Interviewer: The target is a GIY-YIG domain-containing protein from Pseudomonadota.

Target sequence: MKQWYFYILENNGCTYAGVSPEPYRRLRQHNQEIKGGAKYTTSKSPEWRHLCIVEGFRTKIEAMQFEWAVKHAPPRNVGGIISRIRKMYTVCCREKWTSKAPLAREVPLTIHWHLPIADHPVNTLPSYVNEQVTRH

Starting binder: MRKYKDADEYLQVILKLEEKHGEEYLFEVQDYSEWAMANGILDELYYLDIKELEEKFFEWKEEQ

The two are predicted to dock like this:
């Protein structure tokens, strides 16, 4: 049974969010090192980097519920690094990500930050959501 | 007006379309949602029924 991850990519201020069972392989697709990248990401220079990777989902549907919630959190149609981080934190603080999602406290998540985030609001996450900084 | 009662109903539609079109469909839906957000139309994807979503996705693929 493979694990699914939520991730956010960054490239010169542009962002992309998705879910994948292999986020490092998916990154190579986004950077055109292998076939299968998104049209949005391949229209940009091949400088995409993980901003973060989130683990802890027990199923594919749980990861998809989280992805949906983060992408549709208000204000909608607003991307970029700061907005994506704030939306992800907002979703992490919900009792359930979507109406049929499990209780968020039953699915403890770990956010692995790959890039520094200067305006991170440290004290807004529930105790069952952990953060770690990943070094290269 | 709107066909979906919540996000979970929408996600079940996406899973049905993945079953119909194959696993790569999930990644293409991710791409389309990111494109829609960049173009200010993400809310339109949220409210489509299964036929409308399939038609919009096909139209988007044809234009790309």
């Amino acid at each position: 049974m493979k694990q699914w991850y939520f991730y956010i990519l960054e490239n010169n201020g542009c962002t992309y969010a998705g879910v994948s069972p292999e986020p490092y392989r998916r990154l190579r697709q986004h950077n055109q090192e292998i076939k299968g990248g998104a049209k949005y990401t391949t229209s940009k220079s091949p400088e995409w980097r993980h901003l973060c990777i989130v683990e802890g989902f027990r199923t594919k549907i749980e990861a998809m519920q989280f992805e949906w919630a983060v992408k549709h959190a208000p204000p909608r149609n607003v991307g970029g690094i700061i907005s994506r981080i704030r939306k992800m934190y907002t979703v992490c603080c919900r009792e359930k990500w979507t109406s049929k999602a499990p209780l968020a406290r039953e699915v403890p998540l770990t956010i692995h930050w790959h890039l520094p985030i200067a305006d991170h609001p440290v004290n807004t996450l529930p105790s069952y959501v952990n953060e770690q900084v990943t070094r290269h | 007006m709107r066909k979906y009662k919540d996000a979970d109903e929408y996600l079940q539609v996406i899973l049905k379309l993945e079953e119909k079109h194959g696993e790569e469909y999930l990644f293409e839906v991710q791409d389309y949602s990111e494109w829609a957000m960049a173009n200010g139309i993400l809310d339109e994807l949220y409210y489509l029924d299964i036929k409308e979503l399939e038609e919009k996705f096909f139209e988007w693929k044809e234009e790309q």

Designer: All the structures and binding effects we discuss are computed predictions, not measurements.

Interviewer: What happens with Q30I and L42V? Binder Q30 lies against target G18, V19 and E67 and hydrogen-bonds to the V19 backbone. Binder L42 touches target H72, and its backbone bonds to N77.

Designer: Computed binding goes down, so the starting binder remains the parent sequence. Isoleucine meets target Y16 and E67 but cannot make that side-chain hydrogen bond, and the shorter valine only grazes H72 and N77. Either loss could be responsible.

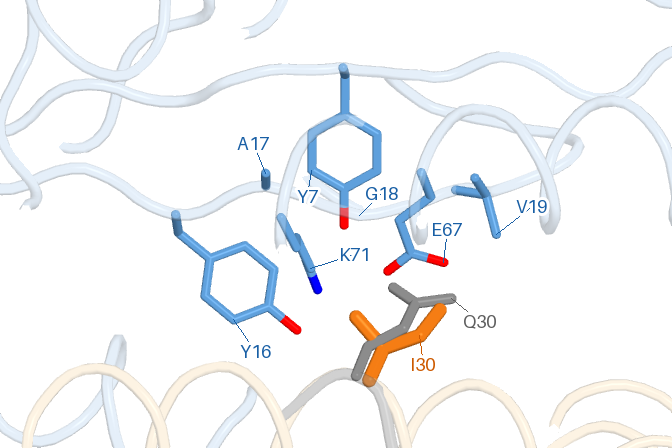
Q30I near target G18, V19 and E67, with the old side chain gray, the new one orange and target residues blue. In every panel, a dashed line is a polar contact in that particular model; a bond that most other predictions lack is treated as absent in the text.

Interviewer: And D31L? This aspartate forms a salt bridge with target R26, hydrogen-bonds to Y16 and touches A38.

Designer: Predicted binding is essentially unchanged, and D31 stays. Leucine rests against target Y16 and A38, bonding to Y16 through its backbone. Nonpolar contact may offset the lost salt bridge.

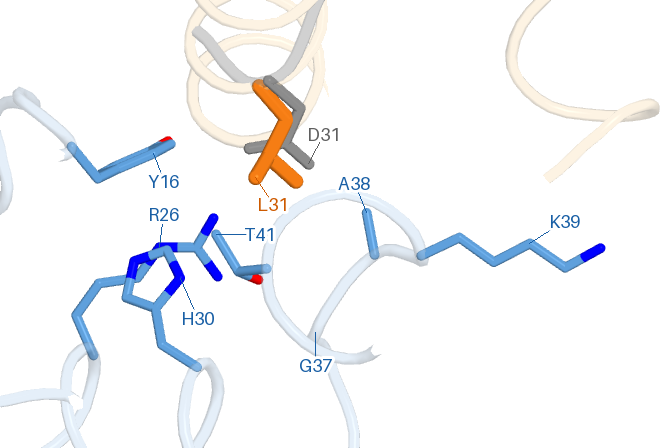
D31L beside target Y16, R26 and A38.

Interviewer: What about A7M with L42H? Binder A7, in the first helix, sits against target W68 and T98, while L42, in the third, meets target H72 and N77.

Designer: The predicted effect is negative, so neither is kept. Methionine additionally reaches target A69 and H72, while histidine trades H72 for K71. The methionine may crowd its site, or histidine may replace leucine poorly; this variant cannot separate the two.

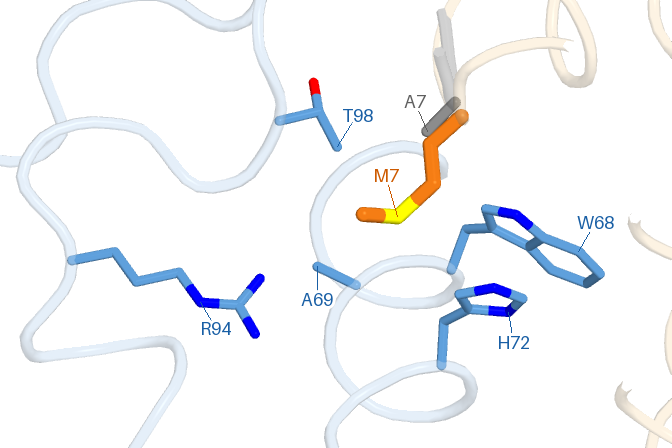
A7M among target W68, A69, H72 and T98.

Interviewer: How do L26Q and E34L fare in the second helix? Binder L26 touches target K60, and E34 lies against target Y16 and forms salt bridges with K71 and R84.

Designer: The modelled interaction gets weaker, and both are dropped. Glutamine touches target W4 and hydrogen-bonds to K60, while leucine contacts Y16 and Y40. The salt bridges vanish, as does binder S33's hydrogen bond to target K71. Leaving those positive charges without an acidic partner is a plausible cost, though L26Q may contribute.

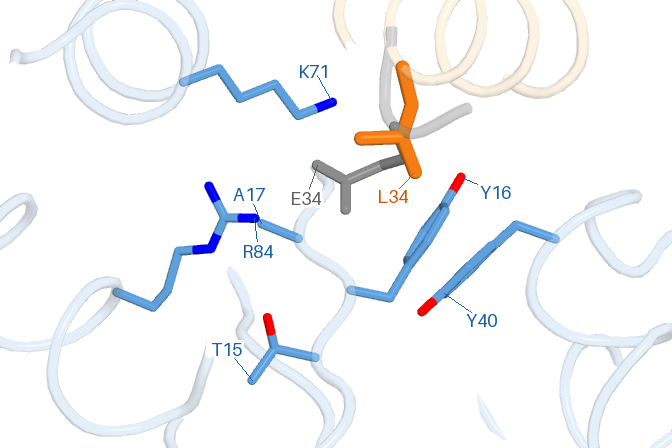
E34L with target Y16, Y40, K71 and R84.

Interviewer: What about L15E with F27E? Binder L15 covers target I61 and M64, and F27 leans on target S20 and R26.

Designer: Predicted binding is reduced, so the parent sequence stands. Binder E27 gains a salt bridge to target R26 but leaves S20, and binder E15 retains only target I61. The new charge pair probably cannot repay the loss of hydrophobic contact.

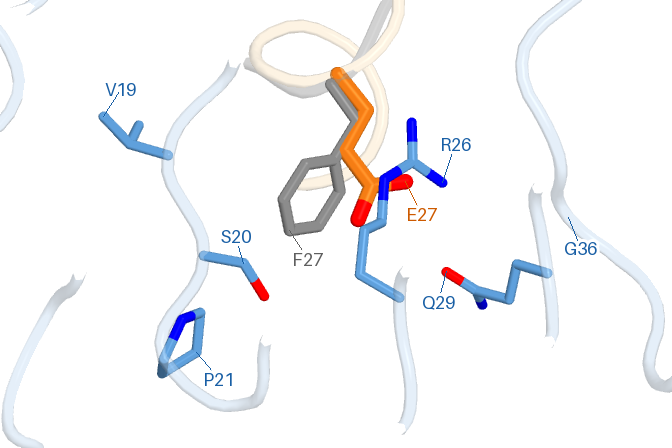
F27E near target S20 and R26.

Interviewer: Y25F and V29A alter second-helix residues with no consistent target contact. What follows?

Designer: Computed binding goes up, and both enter the parent sequence. Neither new residue engages the target, but contacts appear elsewhere: binder L26 with target M64, binder E34 with target A17, and binder A38 with target Y40. The helix may settle differently, though neither change can be credited alone.

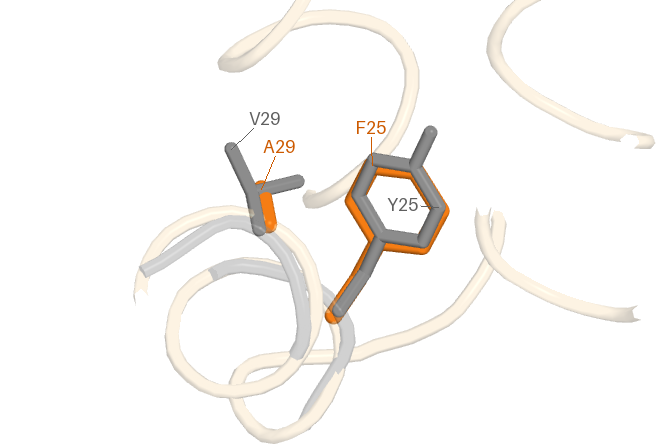
Y25F and V29A, with no target residue close enough to draw.

Interviewer: And W60Y, where the fourth-helix tryptophan rests against target K39?

Designer: The predicted effect is neutral, so W60 stays. Tyrosine also touches target K39, suggesting that either aromatic ring serves.

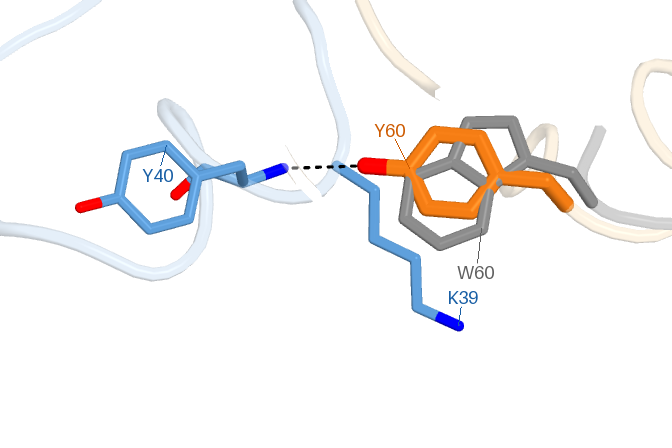
W60Y beside target K39 and Y40.

Interviewer: E63D shortens a loop residue that forms a salt bridge with that same lysine. Does it matter?

Designer: Computed binding holds about level, and E63 is retained. Aspartate hardly reaches target K39, so this bridge near the binder's end probably contributes little.

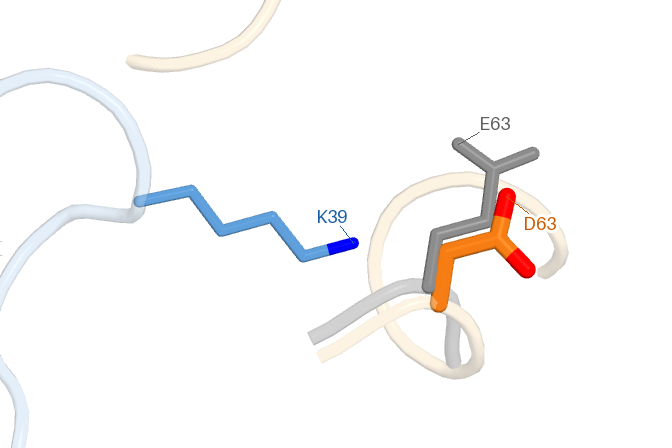
E63D near target K39.

Interviewer: What of D8E? Binder D8 hydrogen-bonds to target Q65, T98 and S99, and to the backbone of S99 and K100.

Designer: The modelled interaction is about as strong as before, and D8 stays. Glutamate keeps the bonds to target Q65 and T98 but loses the others. Binder D6 swaps its bond to target S99 for a salt bridge with K100, which may compensate.

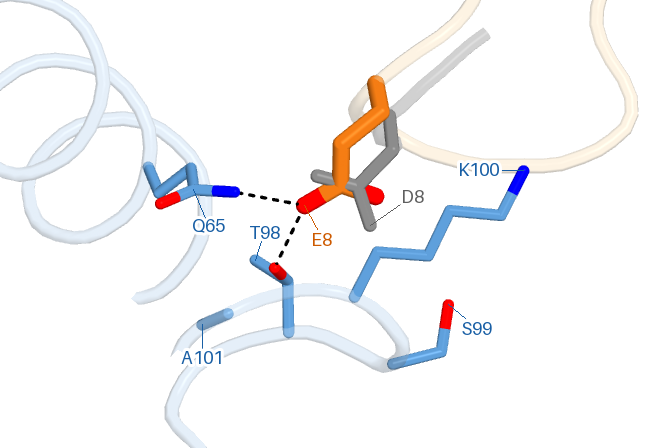
D8E among target Q65, T98, S99 and K100.

Interviewer: How about L15F with G40N? Binder L15 contacts target I61 and M64, while G40, in a loop, just brushes target N77.

Designer: Computed binding goes down, and the pair is discarded. Phenylalanine keeps leucine's partners and asparagine settles against target N77, but binder L11 loses target I61 and binder L26 loses target W4. The ring may displace its neighbors, or the loop may need glycine's flexibility.

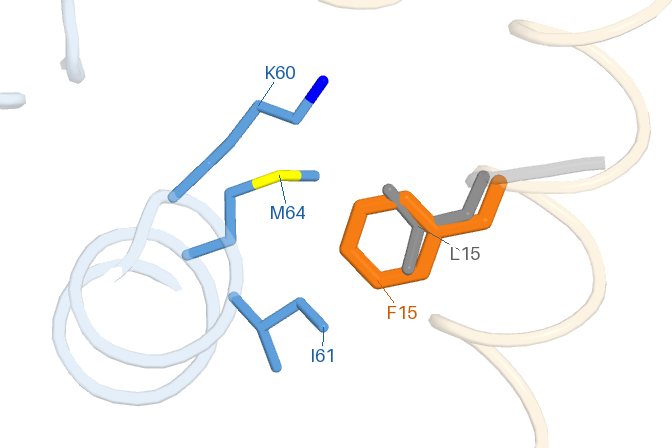
L15F beside target K60, I61 and M64.

Interviewer: And F27W with G40A? In the current parent sequence, F27 touches target W4, S20 and R26, and G40 skims target N77.

Designer: This variant has a negative predicted effect and is set aside. Tryptophan adds target P21 and alanine contacts N77, yet binder M37 and L42 both lose their hold on that asparagine. Binder E23 also leaves target W4. Replacing glycine may again disturb the loop, although the larger ring could equally be responsible.

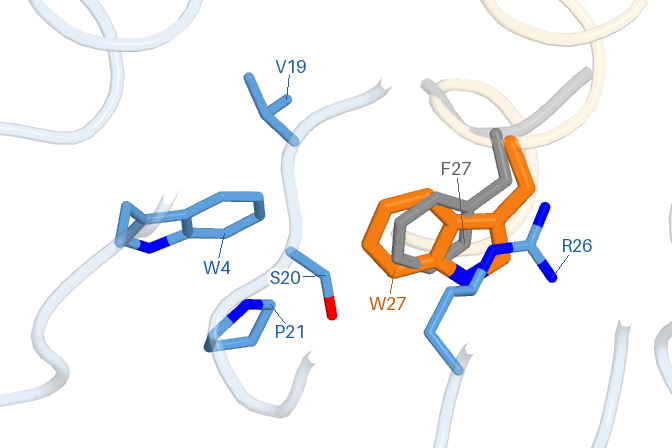
F27W among target W4, S20, P21 and R26.

Interviewer: What does L11Y do? This first-helix leucine nestles among target I61, M64, Q65 and W68.

Designer: Predicted binding is sharply reduced, so L11 stays. Tyrosine still contacts target M64, Q65 and W68 and adds a hydrogen bond to the M64 backbone. However, binder D6 loses its bond to target S99, and binder D8 loses those to target T98 and the S99 backbone. The ring is probably too large, shifting the helix away from that target loop.

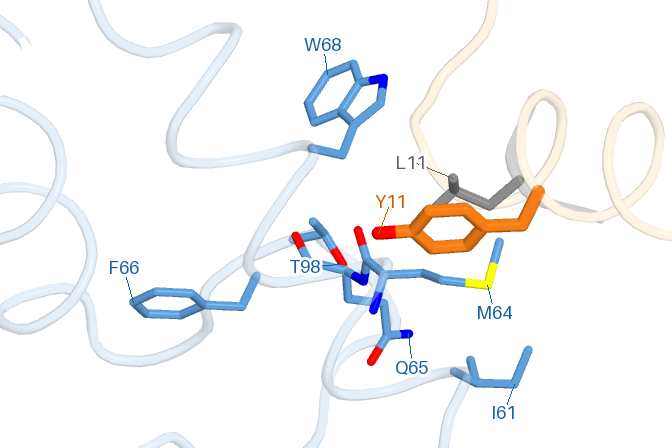
L11Y surrounded by target I61, M64, Q65 and W68.

Interviewer: What about W35F and M37I? Binder W35 has no stable target partner, while M37 touches target N77 and R84.

Designer: The modelled interaction gets stronger, and both are carried forward. Isoleucine lies against target K71 and N77, phenylalanine lightly brushes Y40, and binder D31 gains a hydrogen bond to the target Y40 backbone. The more compact side chains may seat the second helix better, but their separate contributions are unknown.

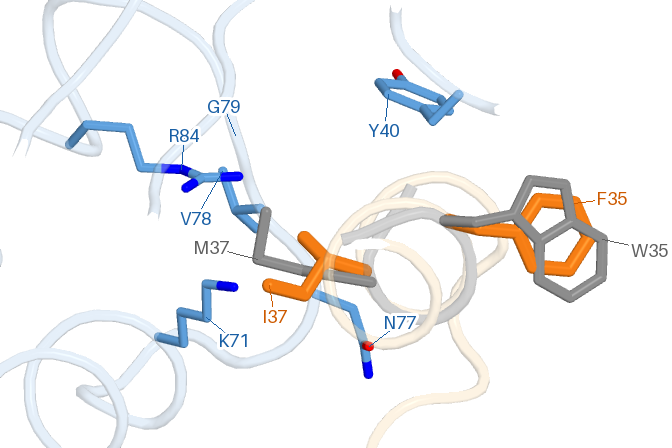
M37I and W35F with target Y40, K71, N77 and R84.

Interviewer: And D49S, at a loop position without lasting target contact?

Designer: There is no appreciable shift in predicted binding, so D49 remains. Serine does not engage the target either, which fits a position outside the interface.

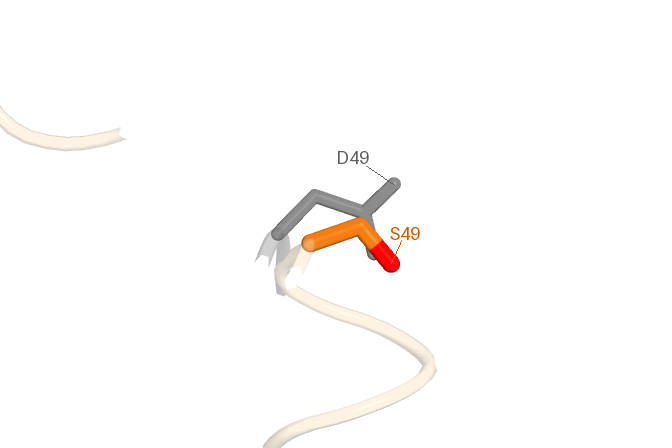
D49S, with no target residue within drawing range.

Interviewer: How does E28L fare? This second-helix glutamate also lacks a regular target partner.

Designer: The predicted effect is positive, and L28 joins the parent sequence. Leucine makes no persistent target contact, so the contacts don't explain the gain. It might stabilize the binder's own helix, but that is conjecture.

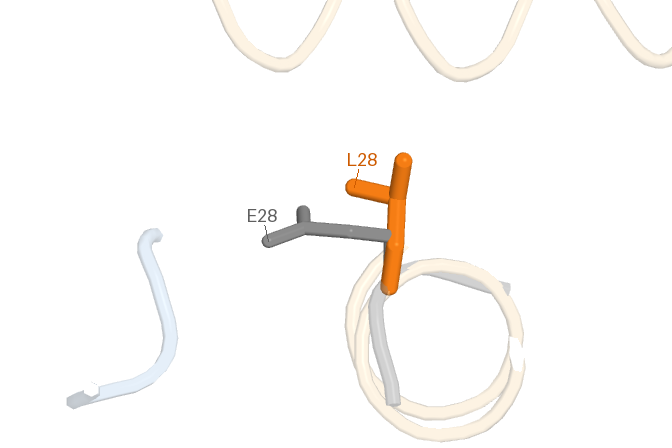
E28L, with no target residue near enough to show.

Interviewer: What about E34Y? Binder E34 now touches target Y16 and A17, bonds to the A17 backbone, and pairs with the charges of K71 and R84.

Designer: Computed binding goes down, so glutamate stays. Tyrosine keeps the backbone bond and adds target T15, but the salt bridges disappear, and binder I37 and L42 lose their links to target N77. Together with the variant containing E34L, this suggests that nonpolar surface cannot replace negative charge here.

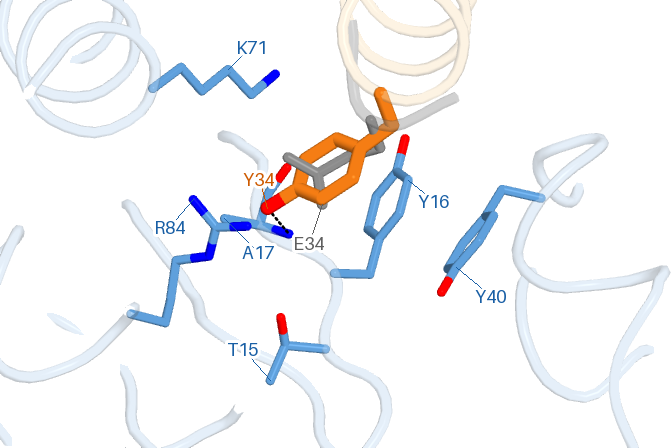
E34Y among target T15, Y16, A17, K71 and R84.

Interviewer: Which design is best overall?

Designer: The one carrying Y25F, E28L, V29A, W35F and M37I. Its predicted binding is greatly improved over the start, and its interface is modelled with confidence.

Final binder: MRKYKDADEYLQVILKLEEKHGEEFLFLAQDYSEFAIANGILDELYYLDIKELEEKFFEWKEEQ

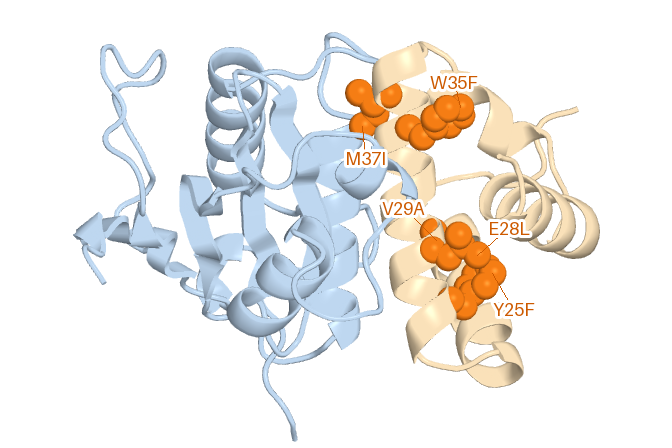
The final complex, with the target pale blue, the binder pale orange and side chains that differ from the start as orange spheres.

Interviewer: So what does this target want from a binder?

Designer: In the binder's first helix, the predictions favor modestly sized hydrophobic residues, A7, L11 and L15, against the target patch of I61, M64 and W68. Either acidic residue at binder position 8 can bond to target Q65 and T98.

In the second helix, they favor an acid at 34 facing target K71 and R84, while 31 accepts aspartate or leucine. Paired changes give less certain support for binder Q30 bonding to the target V19 backbone, F27 beside target R26, and G40 and L42 near target N77.

The predicted gains come from second-helix positions that mostly make little direct contact: F25 with A29, F35 with I37, and L28. The predictions argue most strongly against tyrosine at binder position 11, and also against removing the charge at 34 or adding bulk that gains a local contact while breaking neighboring ones.